# Substitutions in a nanobody against enoyl-CoA hydratase 2

The target was enoyl-CoA hydratase 2 from Basidiomycota.

Target sequence: MSDFKSTAIFKQIQEGLAGFPENERKNLQKKTNAVFEFHVKNAGGKELVQTIDLKKDATVYEGPAKGKADCIINLGDDTFADLADGKLNGQKAFMSGKLKVKGNIMLATKLDAVLKAQKSKA

Starting nanobody, numbered sequentially rather than by an antibody scheme: QLQLVESGGGLVQAGGSLRLSCTASGSTGIMGWFRQGPGKEREFVASILTIDGSTYYVDSVKGRFTISRDNAKNTLYLQMNSLKSEDTAVYYCAAVGVNYSYGDLHWGKGTRVTVSS

Backbone model:
Amino acid sequence: MSDFKSTAIFKQIQEGLAGFPENERKNLQKKTNAVFEFHVKNAGGKELVQTIDLKKDATVYEGPAKGKADCIINLGDDTFADLADGKLNGQKAFMSGKLKVKGNIMLATKLDAVLKAQKSKA
Amino acid sequence: QLQLVESGGGLVQAGGSLRLSCTASGSTGIMGWFRQGPGKEREFVASILTIDGSTYYVDSVKGRFTISRDNAKNTLYLQMNSLKSEDTAVYYCAAVGVNYSYGDLHWGKGTRVTVSS
Repeated sequence: MSDFKSTAIFKQIQEGLAGFPENERKNLQKKTNAVFEFHVKNAGGKELVQTIDLKKDATVYEGPAKGKADCIINLGDDTFADLADGKLNGQKAFMSGKLKVKGNIMLATKLDAVLKAQKSKA
Repeated sequence: QLQLVESGGGLVQAGGSLRLSCTASGSTGIMGWFRQGPGKEREFVASILTIDGSTYYVDSVKGRFTISRDNAKNTLYLQMNSLKSEDTAVYYCAAVGVNYSYGDLHWGKGTRVTVSS
């Protein structure tokens, strides 16, 4: 049983990406052109690591990035869910200390838009 | 070390306007404004990304406040219109430099805004 809200959200994103027509998927890859490695912590202190690759492939997979990540993002499970649901803006989340980012901060501040766009297609 | 200097605070009547400025001593990736009202915790107001100009505002100031930036002067602005007594606060500029690792927010010393009824 998953102790993370984000597990289902990652699955929804994977399904959303698979549901894109090829031209839309390639446009998203070109527009985003990034690999995001997420380290999500729950209230119990457990960590979930997942990667969203919008550079080479439009895929979601378990574990750290297989190549170089453009962003490594540490955040709470509730913060991830709020971003994905549109309840929290990426700029506000970063400025409020809810996102700890290694790499491209500009990409991380747009996470809410990235997460919502993939989900809405599912 | 990134340094931020605010100016433009003062006393204004409700319904009035003020423009706050914040000059950064170096390159920034994201800049924003926070405020702390009497007896309240510091709260986020607005932010702007340097590279593409994307902005975000809290609901309480949408339509009244405009955040903007002059890249040549490394200066952040907050145009505050239709001011209300609830906007009374010390306003702080905050920023992160452009970097490839975790960065903490750098803060200015604040500029006081008082809105009289």

Every structure and every effect on binding here was computed, and none was measured.

## Step 1: V96M

With V96M, the binder was predicted to hold the target more tightly. Val96 had rested against target Phe94, on a helix. Methionine kept that contact and also reached target Ile105, so its longer, flexible side chain probably covered more of this hydrophobic patch. The variant became the incumbent, the design to beat.

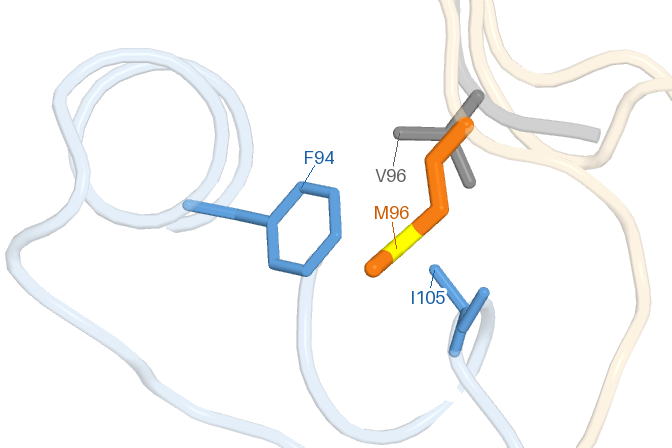
V96M beside target Phe94 and Ile105, with the old side chain in gray, the new one in orange and target residues in blue. Dashes in these pictures mark polar contacts in a single prediction; the text goes by what most predictions agree on, which may be fewer bonds.

## Step 2: A94F

The next substitution was A94F, and the computed outcome was a steep decline in binding. Ala94 had only grazed target Met95. The variant could not be placed reliably on the target, perhaps because a rigid ring did not fit there. Alanine stayed.

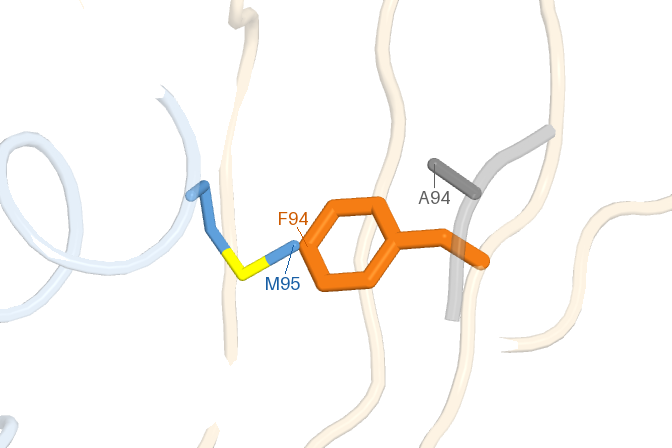
A94F beside target Met95.

## Step 3: Y56Q/A94G/Y100D/Y102V

As modelled, Y56Q/A94G/Y100D/Y102V left the binder much worse at binding. Binder Tyr56 had lain against target Asn89, Gln91 and Lys92, and binder Tyr102 against target Lys100, while the other two residues made only marginal contact. No dependable complex emerged. Removing three aromatic rings may have cost too much surface, but the blame could not be divided, and the set was dropped.

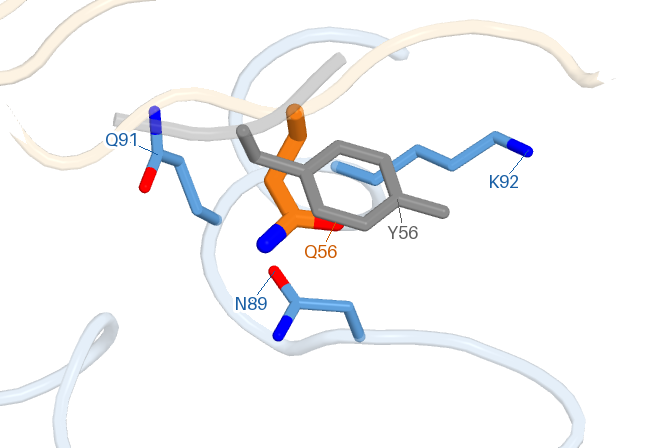
Y56Q with target Asn89, Gln91 and Lys92.

## Step 4: Y100N

Y100N came next, and the predicted call was reduced binding. Binder Tyr100 had skimmed Gly103 in a target loop, and asparagine skimmed both that residue and target Ile105. Such faint contacts did not explain the decline. The incumbent stood.

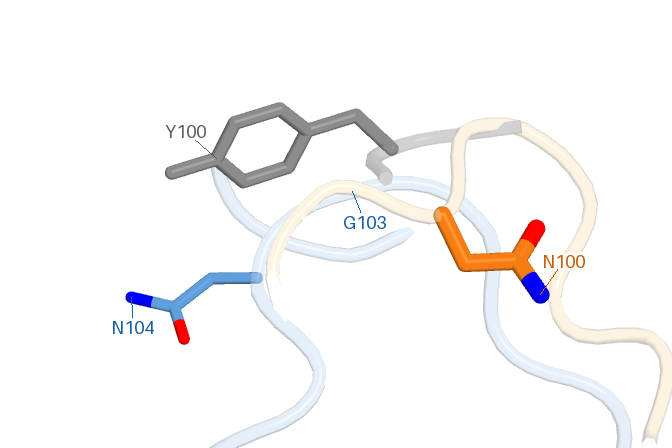
Y100N near target Gly103 and Asn104.

## Step 5: S47V

For the S47V variant, the modelled interface bound far worse. Ser47 had formed a hydrogen bond with target Gln91, and the variant had no trustworthy binding arrangement. Valine lacks the hydroxyl and adds branched bulk, either of which could have hurt beside a polar amide. Serine was retained.

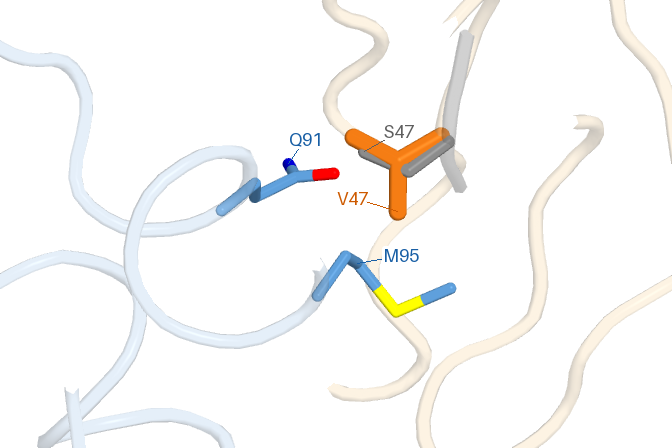
S47V overlaid on the incumbent's pose, with target Gln91 and Met95.

## Step 6: L105G

With L105G, the binder was expected to bind much less tightly. Binder Leu105 had sat against target Met95, and without it the position on the target became uncertain. Glycine removes the hydrophobic side chain and loosens the backbone, and both effects may have mattered. The substitution was discarded.

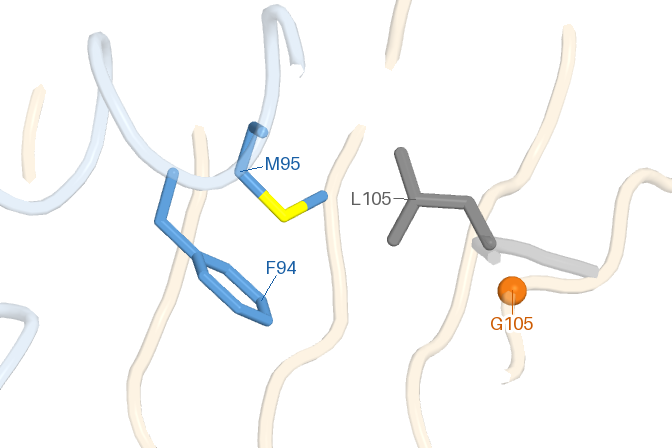
L105G overlaid on the incumbent's pose, with target Phe94 and Met95.

## Step 7: A94Q/M96A/Y100V/Y102E

The binder then received A94Q/M96A/Y100V/Y102E, and the predicted outcome was a large improvement in binding. Where Ala94 had hardly reached target Met95, Gln94 packed against it and hydrogen-bonded to its backbone. Ala96 kept the contact with target Phe94 but gave up target Ile105.

Binder Val100, replacing a barely engaged tyrosine, nestled against target Phe94, Val101 and Ile105 and made a backbone-to-backbone hydrogen bond with target Gly103. Binder Glu102 still touched target Lys100 and added a similar bond with target Val101, on a strand. Elsewhere, binder Val98 paired its backbone with target Ile105, binder Ile30 reached that same residue, and binder Leu105 met target Phe94.

The binder's CDR3 loop seemed to have settled along the target's backbone, combining main-chain pairing with hydrophobic packing. No single substitution could take the credit, and all four entered the new incumbent.

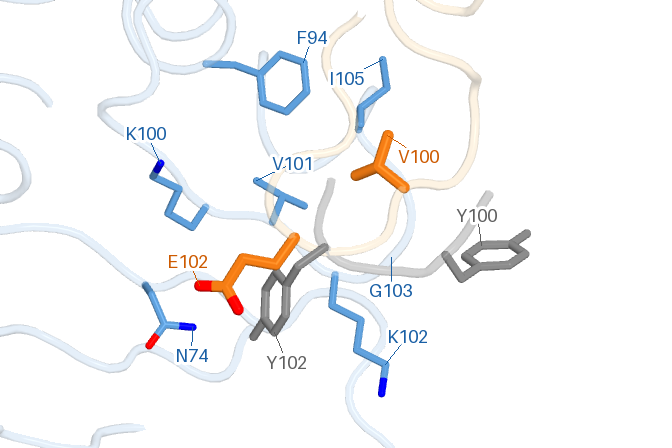
Y100V and Y102E with target Phe94, Lys100, Val101, Gly103 and Ile105.

## Step 8: E102Y

In the model, E102Y made the binder better at binding the target. The restored tyrosine kept glutamate's contact with target Lys100 and its backbone bond to target Val101, and added packing against target Val101 and Lys102. Glutamate might look like the natural partner for two lysines, but a ring lying along their aliphatic stems apparently suited this strand better. This variant became the incumbent.

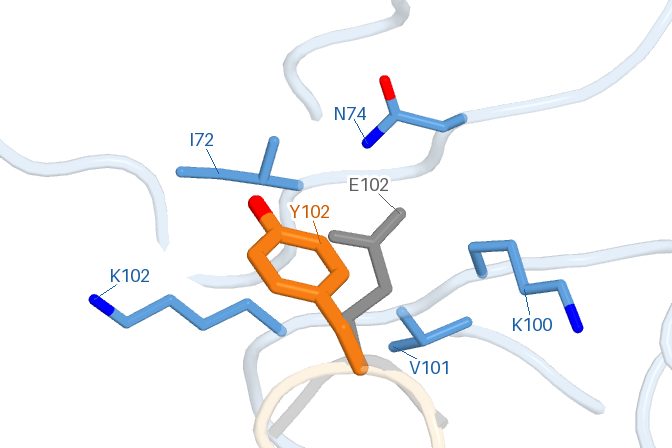
E102Y with target Ile72, Asn74, Lys100, Val101 and Lys102.

## Step 9: G32H/S54T/Y56M/N99R

Next up was G32H/S54T/Y56M/N99R, and the prediction was sharply reduced binding. Ser54 had hydrogen-bonded to target Gln91 and Lys110, and Tyr56 had covered target Asn89, Gln91 and Lys92. Gly32 had just brushed target Met95, while Asn99 leaned on target Gly103. With no credible complex to inspect, crowding by histidine and loss of the tyrosine ring were only possible explanations. None of these was kept.

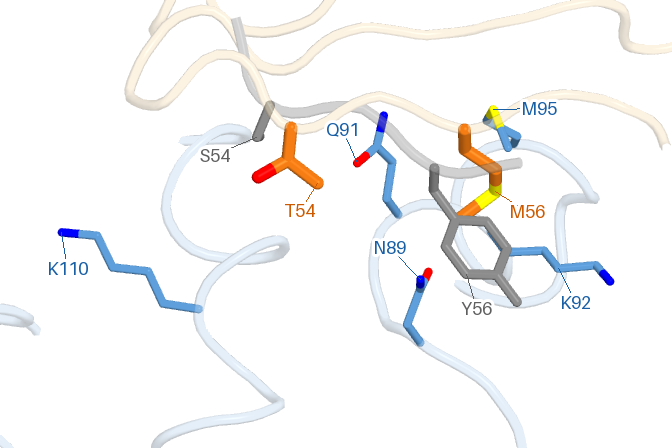
Y56M and S54T with target Asn89, Gln91, Lys92, Met95 and Lys110.

## Step 10: I30T/I48Q/Y56Q/N99Y

For I30T/I48Q/Y56Q/N99Y, the computed interface bound much worse. Thr30 lost isoleucine's contact with target Gln91, Gln56 lost tyrosine's contact with target Lys92, and binder Ser54 gave up a hydrogen bond to target Gln91. Binder position 48 remained peripheral.

There were gains too: Tyr99 reached target Asn104, binder Phe34 met target Ser96, and binder Ser47 added contacts with target Gln91 and Met95. These apparently did not make up for the smaller, more polar side chains at binder positions 30 and 56, though neither was tested alone. The incumbent held.

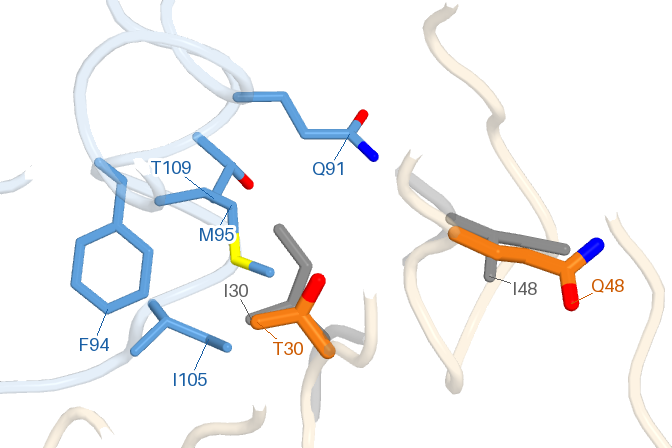
I30T and I48Q with target Gln91, Phe94, Met95, Ile105 and Thr109.

## Step 11: I30F

With I30F, the binder was predicted to bind far less tightly. Phenylalanine kept isoleucine's contacts with target Gln91, Phe94, Met95 and Ile105 and added target Thr109, while binder Leu49 picked up target Met106. However, binder Asp52 lost both target Met106 and its salt bridge to target Lys110, and binder Tyr56 came off target Gln91. The larger ring probably shifted the binder enough to spoil interactions elsewhere, so isoleucine stayed.

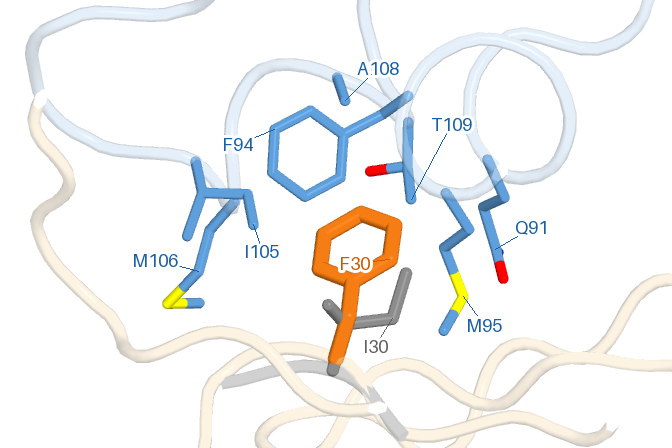
I30F among target Gln91, Phe94, Met95, Ile105, Met106 and Thr109.

## Step 12: D52I/N99D/Y102R/L105D

The substitutions here were D52I/N99D/Y102R/L105D, and the modelled outcome was a large drop in binding. Ile52 still touched target Met106 but could not form the salt bridge, while Asp99 remained against target Gly103. Binder Arg102 kept only target Lys100, losing the backbone pairing and the other strand contacts, and binder Asp105 scarcely reached target Phe94.

Binder Ile51, Ser54 and Val100 also lost contacts. Removing a paired charge while placing new charges near lysines and hydrophobic surface plausibly did the damage. The set was rejected.

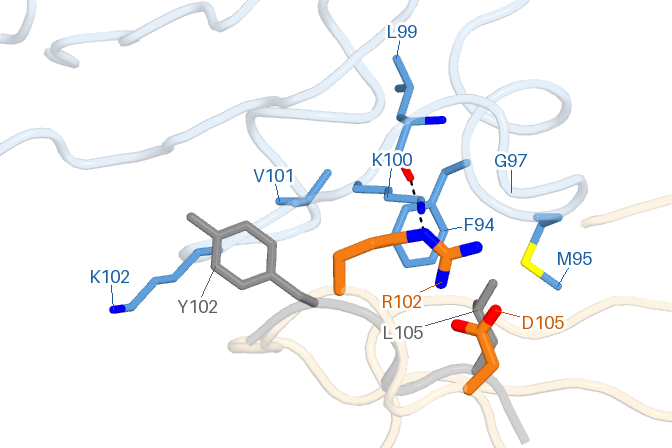
Y102R and L105D with target Phe94, Met95, Lys100, Val101 and Lys102.

## Step 13: V98E

As modelled, V98E left the binder about as good at binding as before. Valine and glutamate made the same backbone hydrogen bond with target Ile105. Because that interaction ran through the main chain, the side chain probably mattered little. The incumbent kept valine.

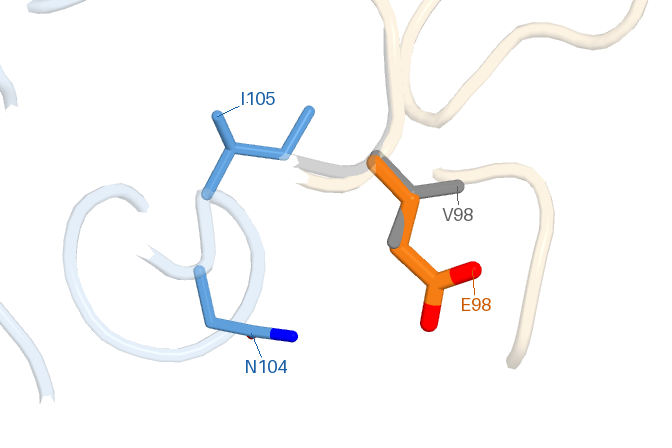
V98E beside target Asn104 and Ile105.

## Step 14: I30F/S54A/V100Y/Y102F

I30F/S54A/V100Y/Y102F followed, and the computed call was greatly reduced binding. The variant found no convincing placement. I30F had already fared badly alone, Ala54 lacked the hydroxyl that serine offered near target Gln91 and Lys110, and binder Tyr100 may have been too large for valine's spot against target Phe94. The effect of Y102F could not be separated out, and nothing was carried forward.

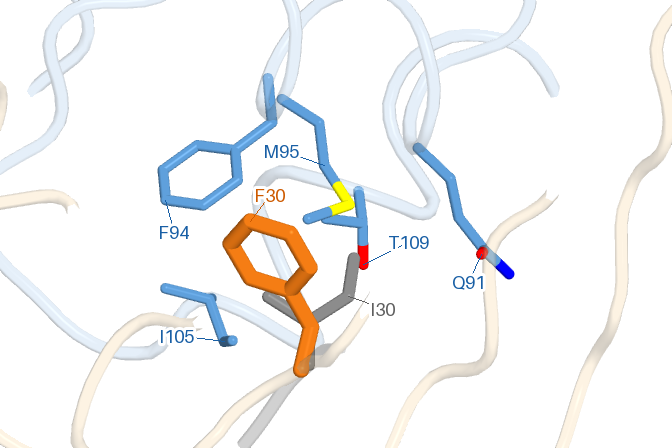
I30F overlaid on the incumbent's pose, with target Gln91, Phe94, Met95, Ile105 and Thr109.

## Step 15: L49T

For the L49T variant, predicted binding was essentially unchanged. Leu49 had touched target Gln91, Thr109 and Lys110. Threonine kept the first and traded the others for target Met106, while binder Ser54 lost a hydrogen bond to target Gln91. This partly polar surface seemed to accept either packing arrangement, and leucine remained.

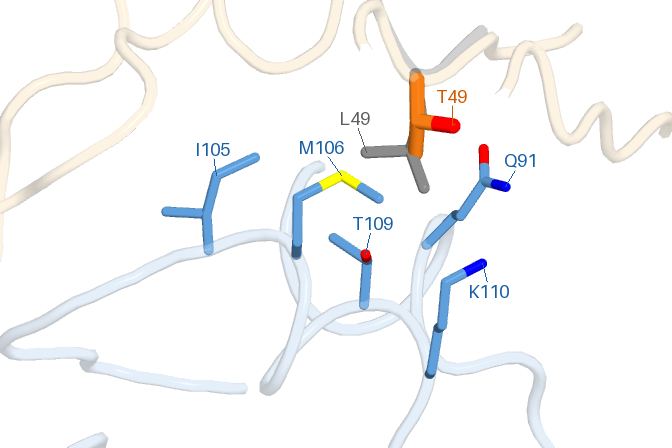
L49T with target Gln91, Ile105, Met106, Thr109 and Lys110.

## Step 16: Q94A/G97P/V98P/Y102L

With Q94A/G97P/V98P/Y102L, the binder was expected to hold the target much more weakly. No reliable bound structure resulted. The set removed the glutamine that bonded to target Met95 and the ring lying on the target strand. It also put prolines at binder Gly97, which had grazed target Ile105, and binder Val98, which had paired with it. Proline restricts the backbone and lacks an amide hydrogen, so the loop may have lost its fit. The incumbent stood.

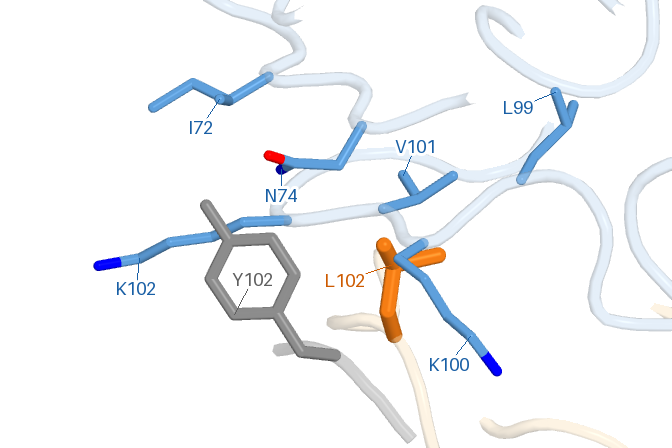
Y102L overlaid on the incumbent's pose, with target Asn74, Lys100, Val101 and Lys102.

## Step 17: G29P

A single substitution, G29P, was made, and the predicted outcome was a decline in binding. Glycine and proline both made only glancing contact with target Ile105, but binder Ile30 lost its packing on that residue and binder Val98 lost its backbone bond to it. Proline probably acted indirectly, by reshaping the binder's CDR1 loop. Glycine was kept.

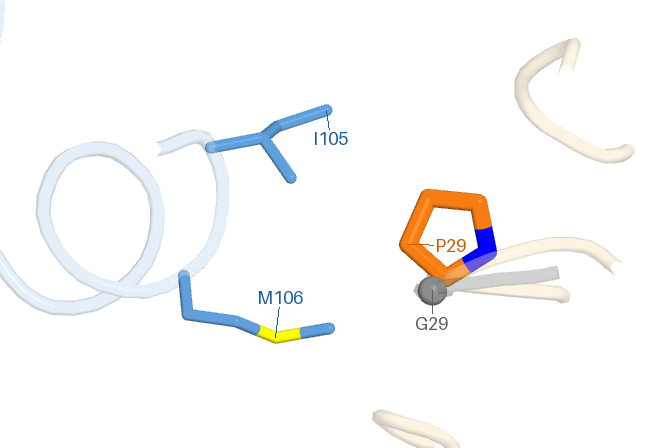
G29P near target Ile105 and Met106.

## Step 18: Q94L

In the model, Q94L left the binder far worse at binding. Gln94 had packed against target Met95 and bonded to its backbone, whereas the leucine variant could not be positioned with confidence. Leucine is similar in size but branched, and its side chain cannot make that bond. Together with A94F, this suggested that hydrophobic bulk did not suit the position. Glutamine stayed.

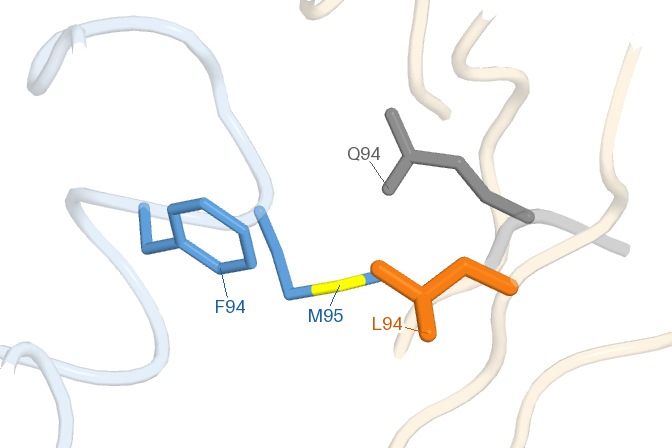
Q94L beside target Phe94 and Met95.

## The best design

The best design was the incumbent from step 8: QLQLVESGGGLVQAGGSLRLSCTASGSTGIMGWFRQGPGKEREFVASILTIDGSTYYVDSVKGRFTISRDNAKNTLYLQMNSLKSEDTAVYYCQAAGVNVSYGDLHWGKGTRVTVSS

It differed from the start by A94Q/V96A/Y100V, since Met96 had been superseded and binder Tyr102 restored. It was predicted to bind far better than the start, with a confidently modelled interface.

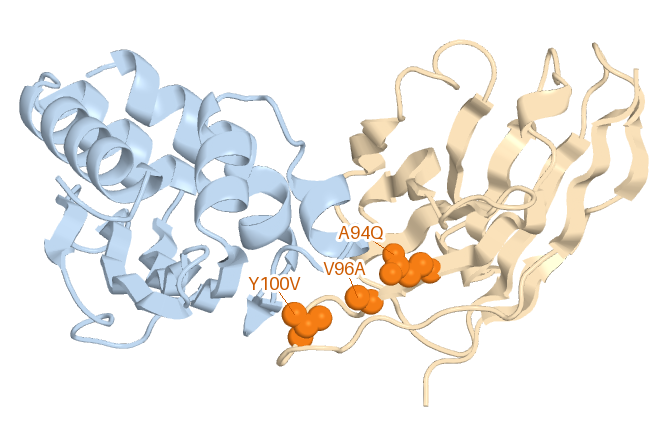
The whole final complex, with the target in pale blue, the binder in pale orange and side chains that differ from the start as orange spheres.

## What this target wants from a binder

The predictions favored hydrophobic cover over target Phe94, Met95 and Ile105, supplied by binder Ile30, Phe34, Phe44, Ala96, Val100 and Leu105, with a polar Gln94 reaching the backbone of target Met95. They also favored main-chain pairing from binder positions 98, 100 and 102 to target Ile105, Gly103 and Val101. In the best design, that came with a compact valine at 100 and a tyrosine at 102.

Around target Gln91, the favored arrangement had small hydroxyl side chains at binder positions 47 and 54 and an aromatic ring at 56, while binder Asp52 paired with target Lys110. The evidence for 52, 54 and 56 came only from contacts and grouped substitutions. Binder positions 49 and 98 tolerated threonine and glutamate, respectively.

On the binder, the predictions argued against phenylalanine at 30, large hydrophobic residues at 94, valine at 47, asparagine at 100, glycine at 105 and proline at 29. Prolines within CDR3 were suspect as well, though they were never tested alone.